The target is gas vesicle protein GvpG from Brockia lithotrophica.

Target sequence: MDAGTSDSIFYVRELLARFGARIYLGKRQWELEWMEEELDELFESGLILREEYLKAKRILSRELRELAHTSDVSESPAEGE

Starting nanobody, numbered sequentially: QVQLQESGGGLVQAGGSLRLSCAASGTTVSINLTGWYRQAPGKERELVASISSRGRIHYADSVKGRFTISRDNAKNTVYLQMNSLKPEDTAVYYCAVHPSAISGGGGNEPYWGQGTQVTVSS

Predicted complex (target, then binder):
């Protein structure tokens, strides 16, 4: 299935957790957008590496796109229920 | 540490308006996100509106078009303008701030205010 924490939202959560960032907003879209803003600020402040930043941004963009597709299309997962 | 003071709550008739304020004081910290939450009796606390340091704004569907969040950086104050109030908006309203990770390093727990009561009568 999907990769483990190395290419998943858990990578981004772990990266943010190094700085004490915690996100409880009650809606996943809002949490992803907040995570993106926190990443931008960390990178602009020189606190994370460019490669860490670009990887995290790619993951967040993918997660936001997948969230939009789920709302538009009832794509049957492999479970096919 | 950051101290938060909510104000502006009260009793109002349905269709009325209130403006809540969340004033931050204490050490000067970089704030990444400020949110207004509410908790009605017997219900879980829910996010109503949030505003980020970069100006991204979110609203709960139940308040879109009626509530407006805004920020005055010079006063370290975030406002929630609540128009067209309904009885179901009755709750204790809390503000919470997330300091930016850059302002103090690790341990960036959100800070919470004590809450302000909003009661909307029909």
């Amino acid at each position: 299935m999907d990769a483990g924490t190395s290419d998943s939202i858990f990578y981004v959560r772990e990266l943010l957790a190094r700085f004490g960032a915690r996100i409880y907003l009650g809606k996943r879209q809002w949490e992803l957008e907040w995570m993106e803003e926190e990443l931008d600020e960390l990178f602009e402040s020189g606190l994370i590496l460019r490669e860490e930043y670009l990887k995290a941004k790619r993951i967040l963009s993918r997660e936001l796109r997948e969230l939009a597709h789920t709302s538009d299309v009832s794509e049957s997962p492999a479970e096919g229920e | 540490q950051v101290q938060l003071q909510e104000s502006g709550g009260g009793l109002v008739q349905a269709g009325g308006s209130l403006r809540l304020s969340c004033a931050a004081s204490g050490t000067t910290v970089s704030i990444n996100l400020t949110g207004w939450y509410r908790q009605a009796p017997g219900k879980e606390r829910e996010l109503v509106a949030s505003i980020s340091s970069r100006g991204r704004i979110h609203y709960a569907d139940s308040v879109k078009g009626r509530f407006t969040i805004s920020r005055d950086n010079a006063k370290n104050t975030v406002y929630l303008q609540m128009n067209s109030l309904k009885p179901e908006d009755t709750a204790v309203y809390y503000c919470a701030v997330h300091p930016s990770a850059i302002s103090g390093g690790g341990g960036n727990e959100p800070y919470w205010g004590q809450g302000t009561q909003v009661t909307v009568s029909s």

All structures and binding outcomes here are computed by a structure prediction model, and none is measured experimentally.

## Mutant 1

What does N32->Q/I102->K do to the starting nanobody?

It is predicted to improve binding, so both mutations carry forward. In CDR1, Q32 still rests against target W34 and E38, but its hydrogen bond moves from E38 to E37. In CDR3, K102 gives up contact with target L47 and adds a salt bridge to E41. A positive charge plausibly suits this acidic helix, though either mutation could be responsible.

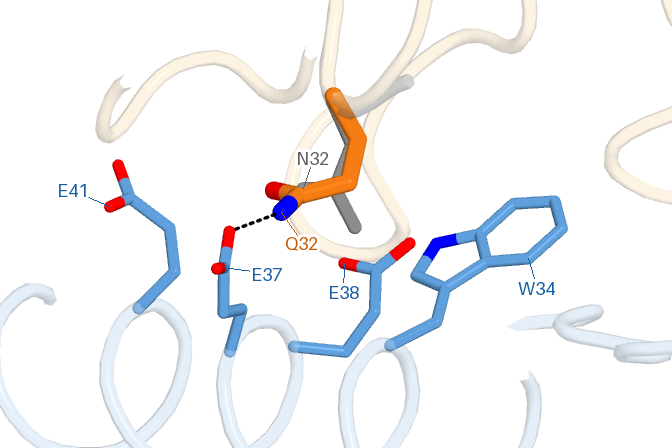
Binder N32->Q, with the old side chain gray, the new one orange, and target W34, E37, E38 and E41 blue. Only one of the repeated predictions is pictured each time, with dashes for its possible hydrogen bonds; the text follows the consensus of the predictions, so the two can differ.

## Mutant 2

How does Q32->H/K102->Y/G106->S compare with the best design so far?

It is expected to reduce affinity sharply and is dropped. The model cannot place this mutant reliably. Tyrosine cannot keep lysine's salt bridge to target E41, and histidine may miss glutamine's hydrogen bond to E37. Binder G106 has no stable contact to lose.

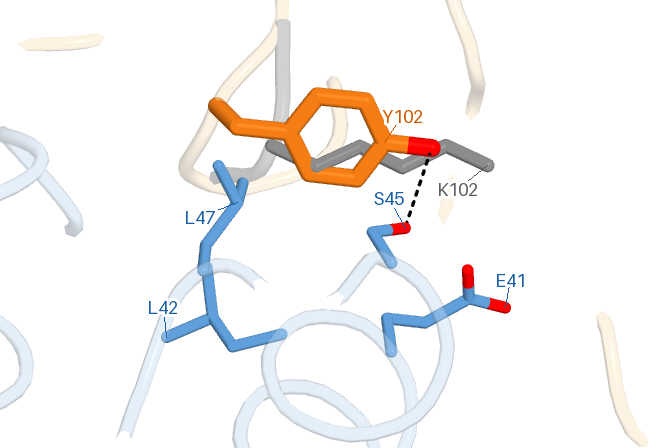
Binder K102->Y near target E41, L42, S45 and L47.

## Mutant 3

What follows from L33->P alone, in CDR1?

The nanobody is far less likely to bind, by the model, so leucine stays. L33 lies against target W34, while proline's placement is uncertain. Proline restricts the backbone and lacks an amide hydrogen, so it may distort the loop as well as remove a hydrophobic contact.

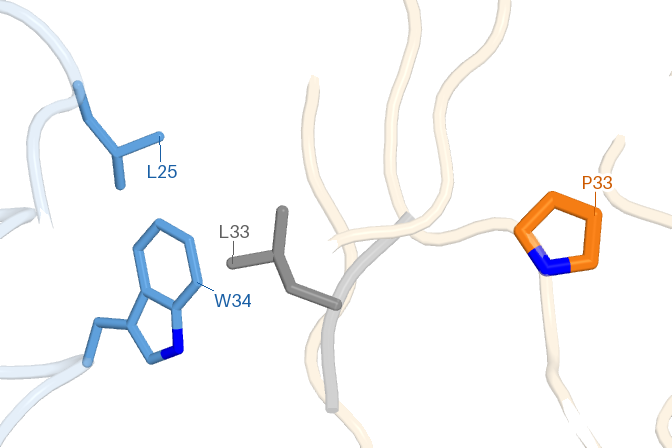
Binder L33->P, laid onto the earlier design's pose, near target L25 and W34.

## Mutant 4

What happens when K102->E reverses a charge in CDR3?

The reversal is predicted to impair binding severely and is rejected. No dependable complex emerges, but repulsion is a likely cause: the lysine that pairs with target E41 becomes another negative side chain.

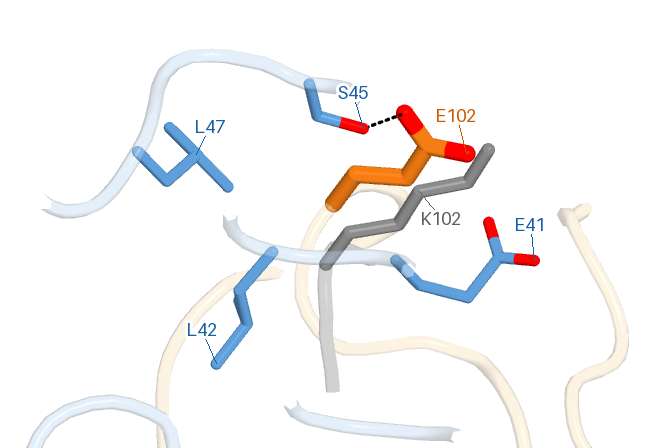
Binder K102->E beside target E41, L42, S45 and L47.

## Mutant 5

How does R56->S/S100->M/G107->E fare?

Expected affinity falls steeply, and none of the three is kept. In CDR2, R56 forms salt bridges with target E33 and E37, which serine cannot replace. Binder S100 and G107 only graze target E38 and G20, respectively. Making the binder more negative may be costly, although the new contacts are unresolved.

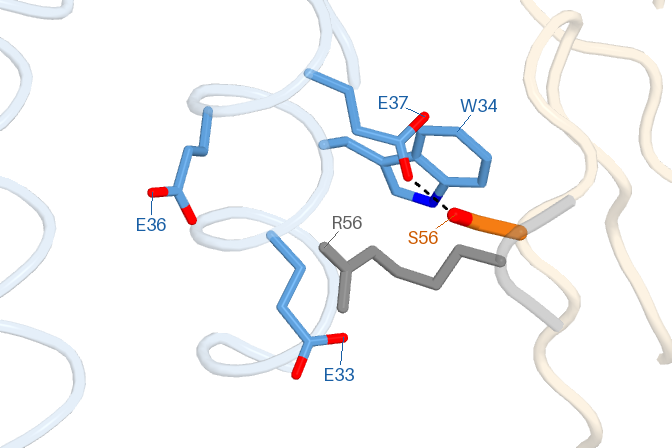
Binder R56->S with target E33, W34, E36 and E37.

## Mutant 6

What is the effect of S52->Y/K102->A/N108->Y?

The combination is expected to enhance affinity and becomes the best design so far. In CDR2, Y52 trades serine's hydrogen bond to target E37 for one to the W34 backbone, and lies against both residues. In CDR3, Y108 meets target A21, R22 and W34, where asparagine meets G20 and A21. Binder A102 still touches target E41, without a salt bridge.

Elsewhere, binder Q32 leaves target W34 and swaps a hydrogen bond to E37 for one to E41, while binder R56 gains a salt bridge to target E36. The added aromatic surface may explain the gain, and the lysine is evidently dispensable in this combination.

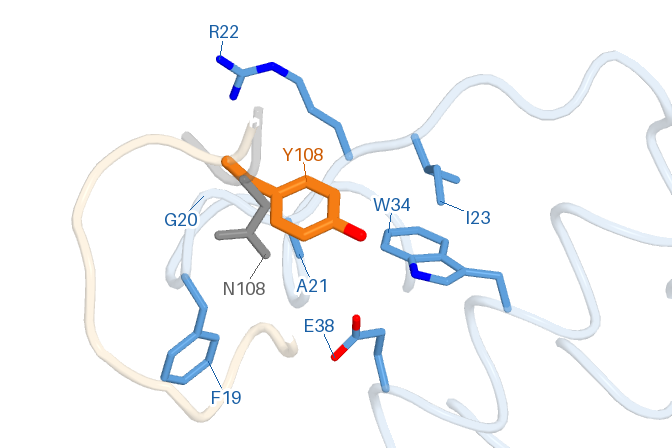
Binder N108->Y among target G20, A21, R22 and W34.

## Mutant 7

Where does Y52->W/R56->A/Y108->G take the design?

By the model, it becomes much less likely to bind, and the mutant is discarded. Its position on the target is unclear. It removes the tyrosine bonded to the target's W34 backbone, the salt bridges to E33, E36 and E37, and the ring against A21, R22 and W34. Any of these losses could matter.

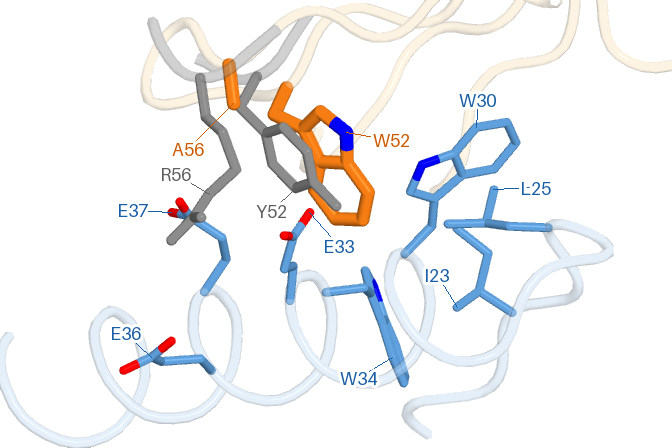
Binder Y52->W/R56->A near target E33, W34, E36 and E37.

## Mutant 8

What comes of Q32->H/H58->W/G107->N, one mutation in each CDR?

Together they are predicted to impair binding greatly and are set aside. Beforehand, Q32 hydrogen-bonds to target E38 and E41, H58 touches target W30 and bonds to E33, and G107 skims target G20. The new side chains may disturb these bonds or crowd the site, but no reliable structure shows how.

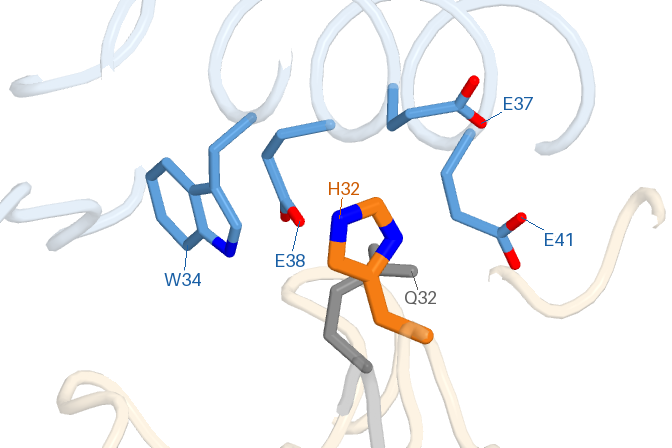
Binder Q32->H with target W34, E37, E38 and E41.

## Mutant 9

Does L33->F/R54->K/R56->G help or hurt?

A large drop in affinity is expected, so the design stays unchanged. The model finds no convincing arrangement. Glycine erases the R56 salt bridges, and lysine may not reproduce those from R54 to target D40 and E44. Phenylalanine adds bulk where L33 only brushes target I23 and W34.

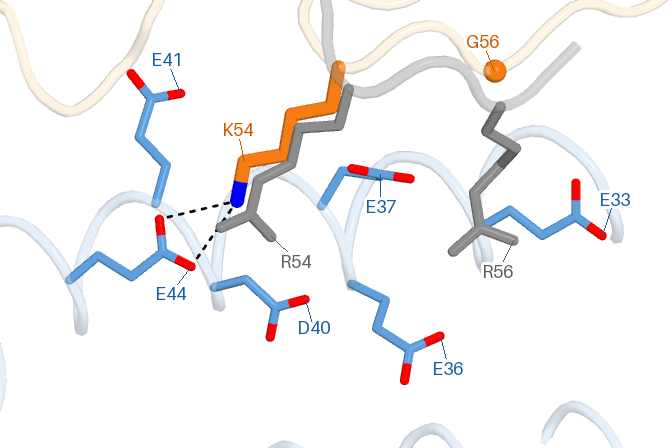
Binder R54->K/R56->G facing target E33, E36, E37, D40 and E44.

## Mutant 10

What about R54->K/A101->W?

This pair leaves the nanobody far less likely to bind, by the model, and is not kept. Lysine preserves the charge facing target D40 and E44, with shorter reach. The backbone of binder A101 hydrogen-bonds to target E38, an approach that tryptophan might obstruct. Without a trustworthy pose, neither explanation is settled.

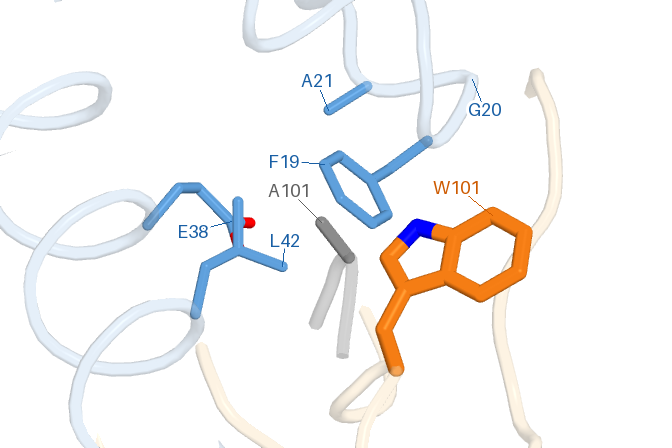
Binder A101->W, laid onto the earlier design's pose, near target F19, G20, A21, E38 and L42.

## Mutant 11

How does the design respond to S30->T/L33->Q/S100->T?

Predicted binding is heavily impaired, and all three are dropped. T30 loses serine's faint contact with target E41, while Q33 brushes target I23 and L25 instead of I23 and W34. T100 grazes target E38 and E41 without serine's hydrogen bond to E41. Binder Q32 and Y52 also lose their bonds to target E41 and W34, respectively, suggesting that modest substitutions can unsettle a wider network.

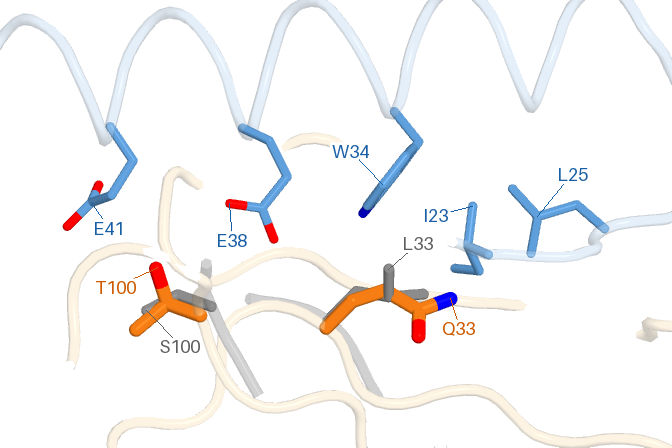
Binder S100->T/L33->Q with target I23, L25, W34, E38 and E41.

## Mutant 12

What does H58->N do on its own?

It is predicted to improve binding and joins the best design so far. At this CDR2 position, asparagine keeps the contact with target W30 and the hydrogen bond to E33, but no longer presses against E33. A smaller polar group may make that bond more comfortably, though the contacts alone do not explain the gain.

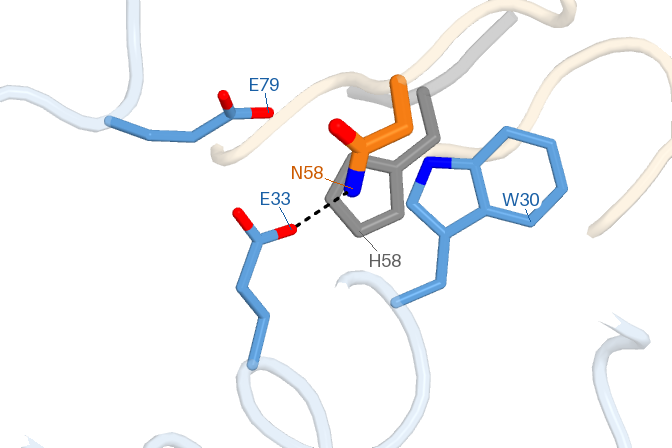
Binder H58->N beside target W30, E33 and E79.

## Mutant 13

How does R54->F/S100->H/G106->S turn out?

It is expected to reduce affinity greatly and is abandoned. Phenylalanine cannot form the R54 salt bridge to target E44, and histidine may not fit where S100 bonds to target E41. Binder G106 has only a glancing contact with target F19. The mutant's own contacts are too uncertain to read.

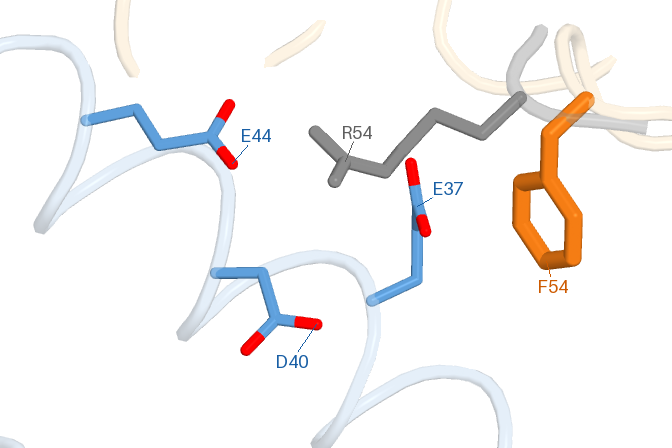
Binder R54->F near target E37, D40 and E44.

## Mutant 14

And what is the result of R54->F/S100->Y?

The model makes this mutant much less likely to bind, so it is rejected. F54 loses the salt bridge to target E44 and merely skims E37. Y100 lies against target E37 and E41, bonding to E37 instead of E41. Despite new hydrogen bonds elsewhere, binder R56 loses its bridges to target E36 and E37. The lost charge pairing probably outweighs the additions.

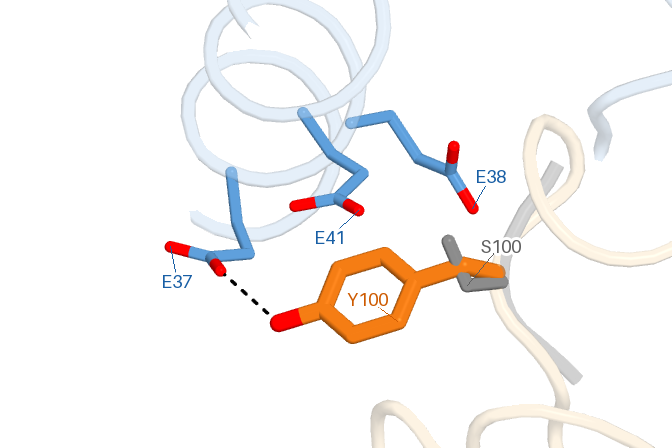
Binder S100->Y with target E37, E38 and E41.

## Mutant 15

Which way does Y52->F/N58->H/S100->K move the prediction?

It is predicted to impair binding strongly and is not adopted. F52 still contacts target W34 and E37 but lacks the hydroxyl for the backbone hydrogen bond. H58 keeps asparagine's contacts, though it undoes a favorable mutation. K100 replaces a hydrogen bond to target E41 with a salt bridge, and binder Q32 loses its bond to that glutamate. Extra charge pairing apparently does not compensate.

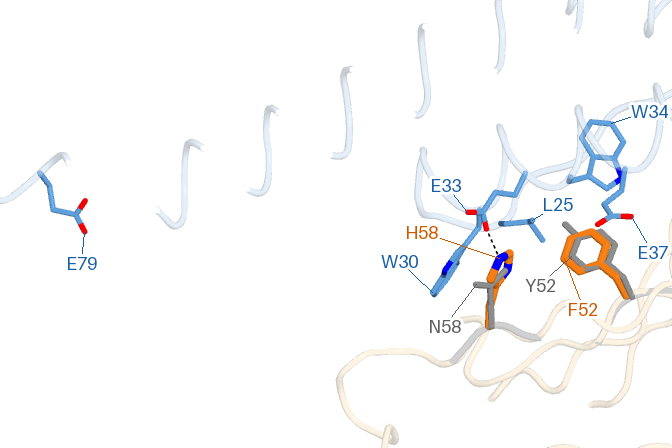
Binder Y52->F/N58->H near target W30, E33, W34 and E37.

## Mutant 16

What does Q32->K/S100->F/Y108->R bring?

Expected affinity is much reduced, so the mutant is dropped. K32 forms a salt bridge with target E38 in place of hydrogen bonds to E38 and E41. F100 touches both glutamates but loses serine's bond. R108 finds no lasting partner, whereas tyrosine rests on target G20 and R22. The missing bonds and loop contact may both contribute.

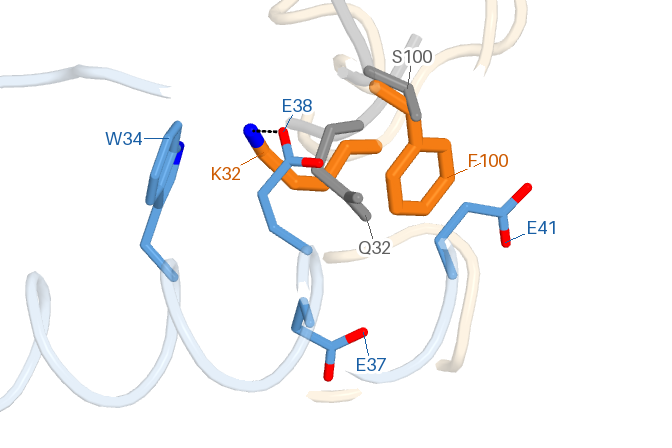
Binder Q32->K/S100->F beside target W34, E37, E38 and E41.

## Mutant 17

How does Q32->H/A102->Y compare?

By the model, it is far less likely to bind, and neither mutation is kept. H32 retains hydrogen bonds to target E38 and E41 and adds one to W34, while Y102 touches target E41 as alanine does. Binder S53 and R54 gain contacts too, so the contacts do not account for this outcome.

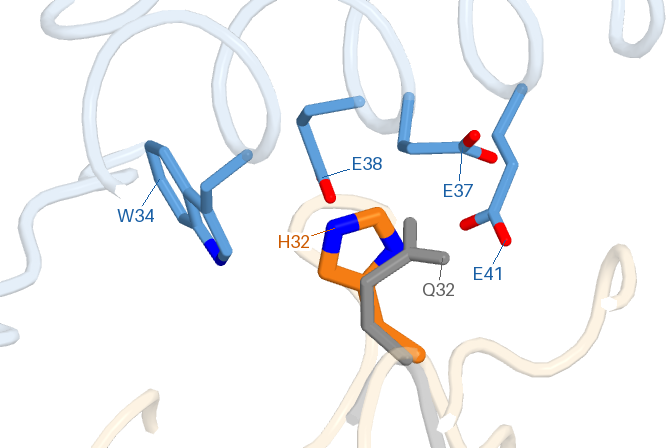
Binder Q32->H among target W34, E37, E38 and E41.

## What the target wants

The best design overall is mutant 12, carrying N32->Q/S52->Y/H58->N/I102->A/N108->Y. It is predicted to bind far better than the start, with moderate confidence in its interface.

Final sequence: QVQLQESGGGLVQAGGSLRLSCAASGTTVSIQLTGWYRQAPGKERELVASIYSRGRINYADSVKGRFTISRDNAKNTVYLQMNSLKPEDTAVYYCAVHPSAASGGGGYEPYWGQGTQVTVSS

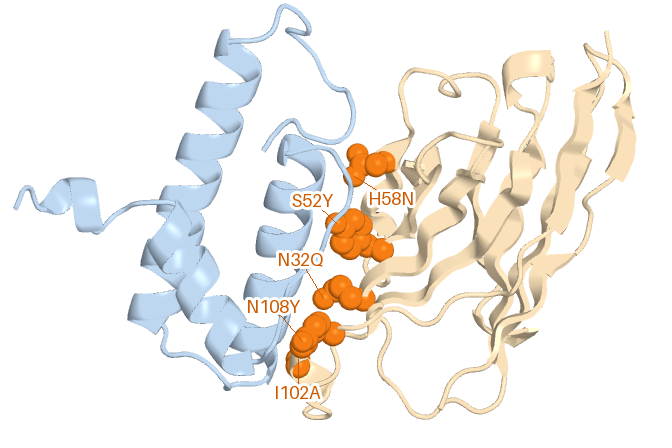
The final complex, with the target pale blue, the binder pale orange and side chains that differ from the start as orange spheres.

The predictions favor a binder that meets the target's acidic helix with well-placed charges and hydrogen bonds. Binder R54 pairs with target E44, and binder R56 with target E33, E36 and E37. Neutral polar Q32, small S100 and the A101 backbone bond to target E38 and E41, while compact N58 bonds to target E33.

They also favor tyrosine at binder position 52, against target W34, and at 108, against the target loop at G20 and R22, although these arrive together. Binder leucines 33 and 47 cover target L25, the latter also reaching W30, and binder H98 rests on target I23. Alanine suffices at binder position 102.

The clearest things to avoid in the binder are proline at 33 and glutamate at 102, each tested alone. Combined mutations also argue, less directly, against replacing either arginine, enlarging S100 or putting histidine at 32, even when new contacts appear.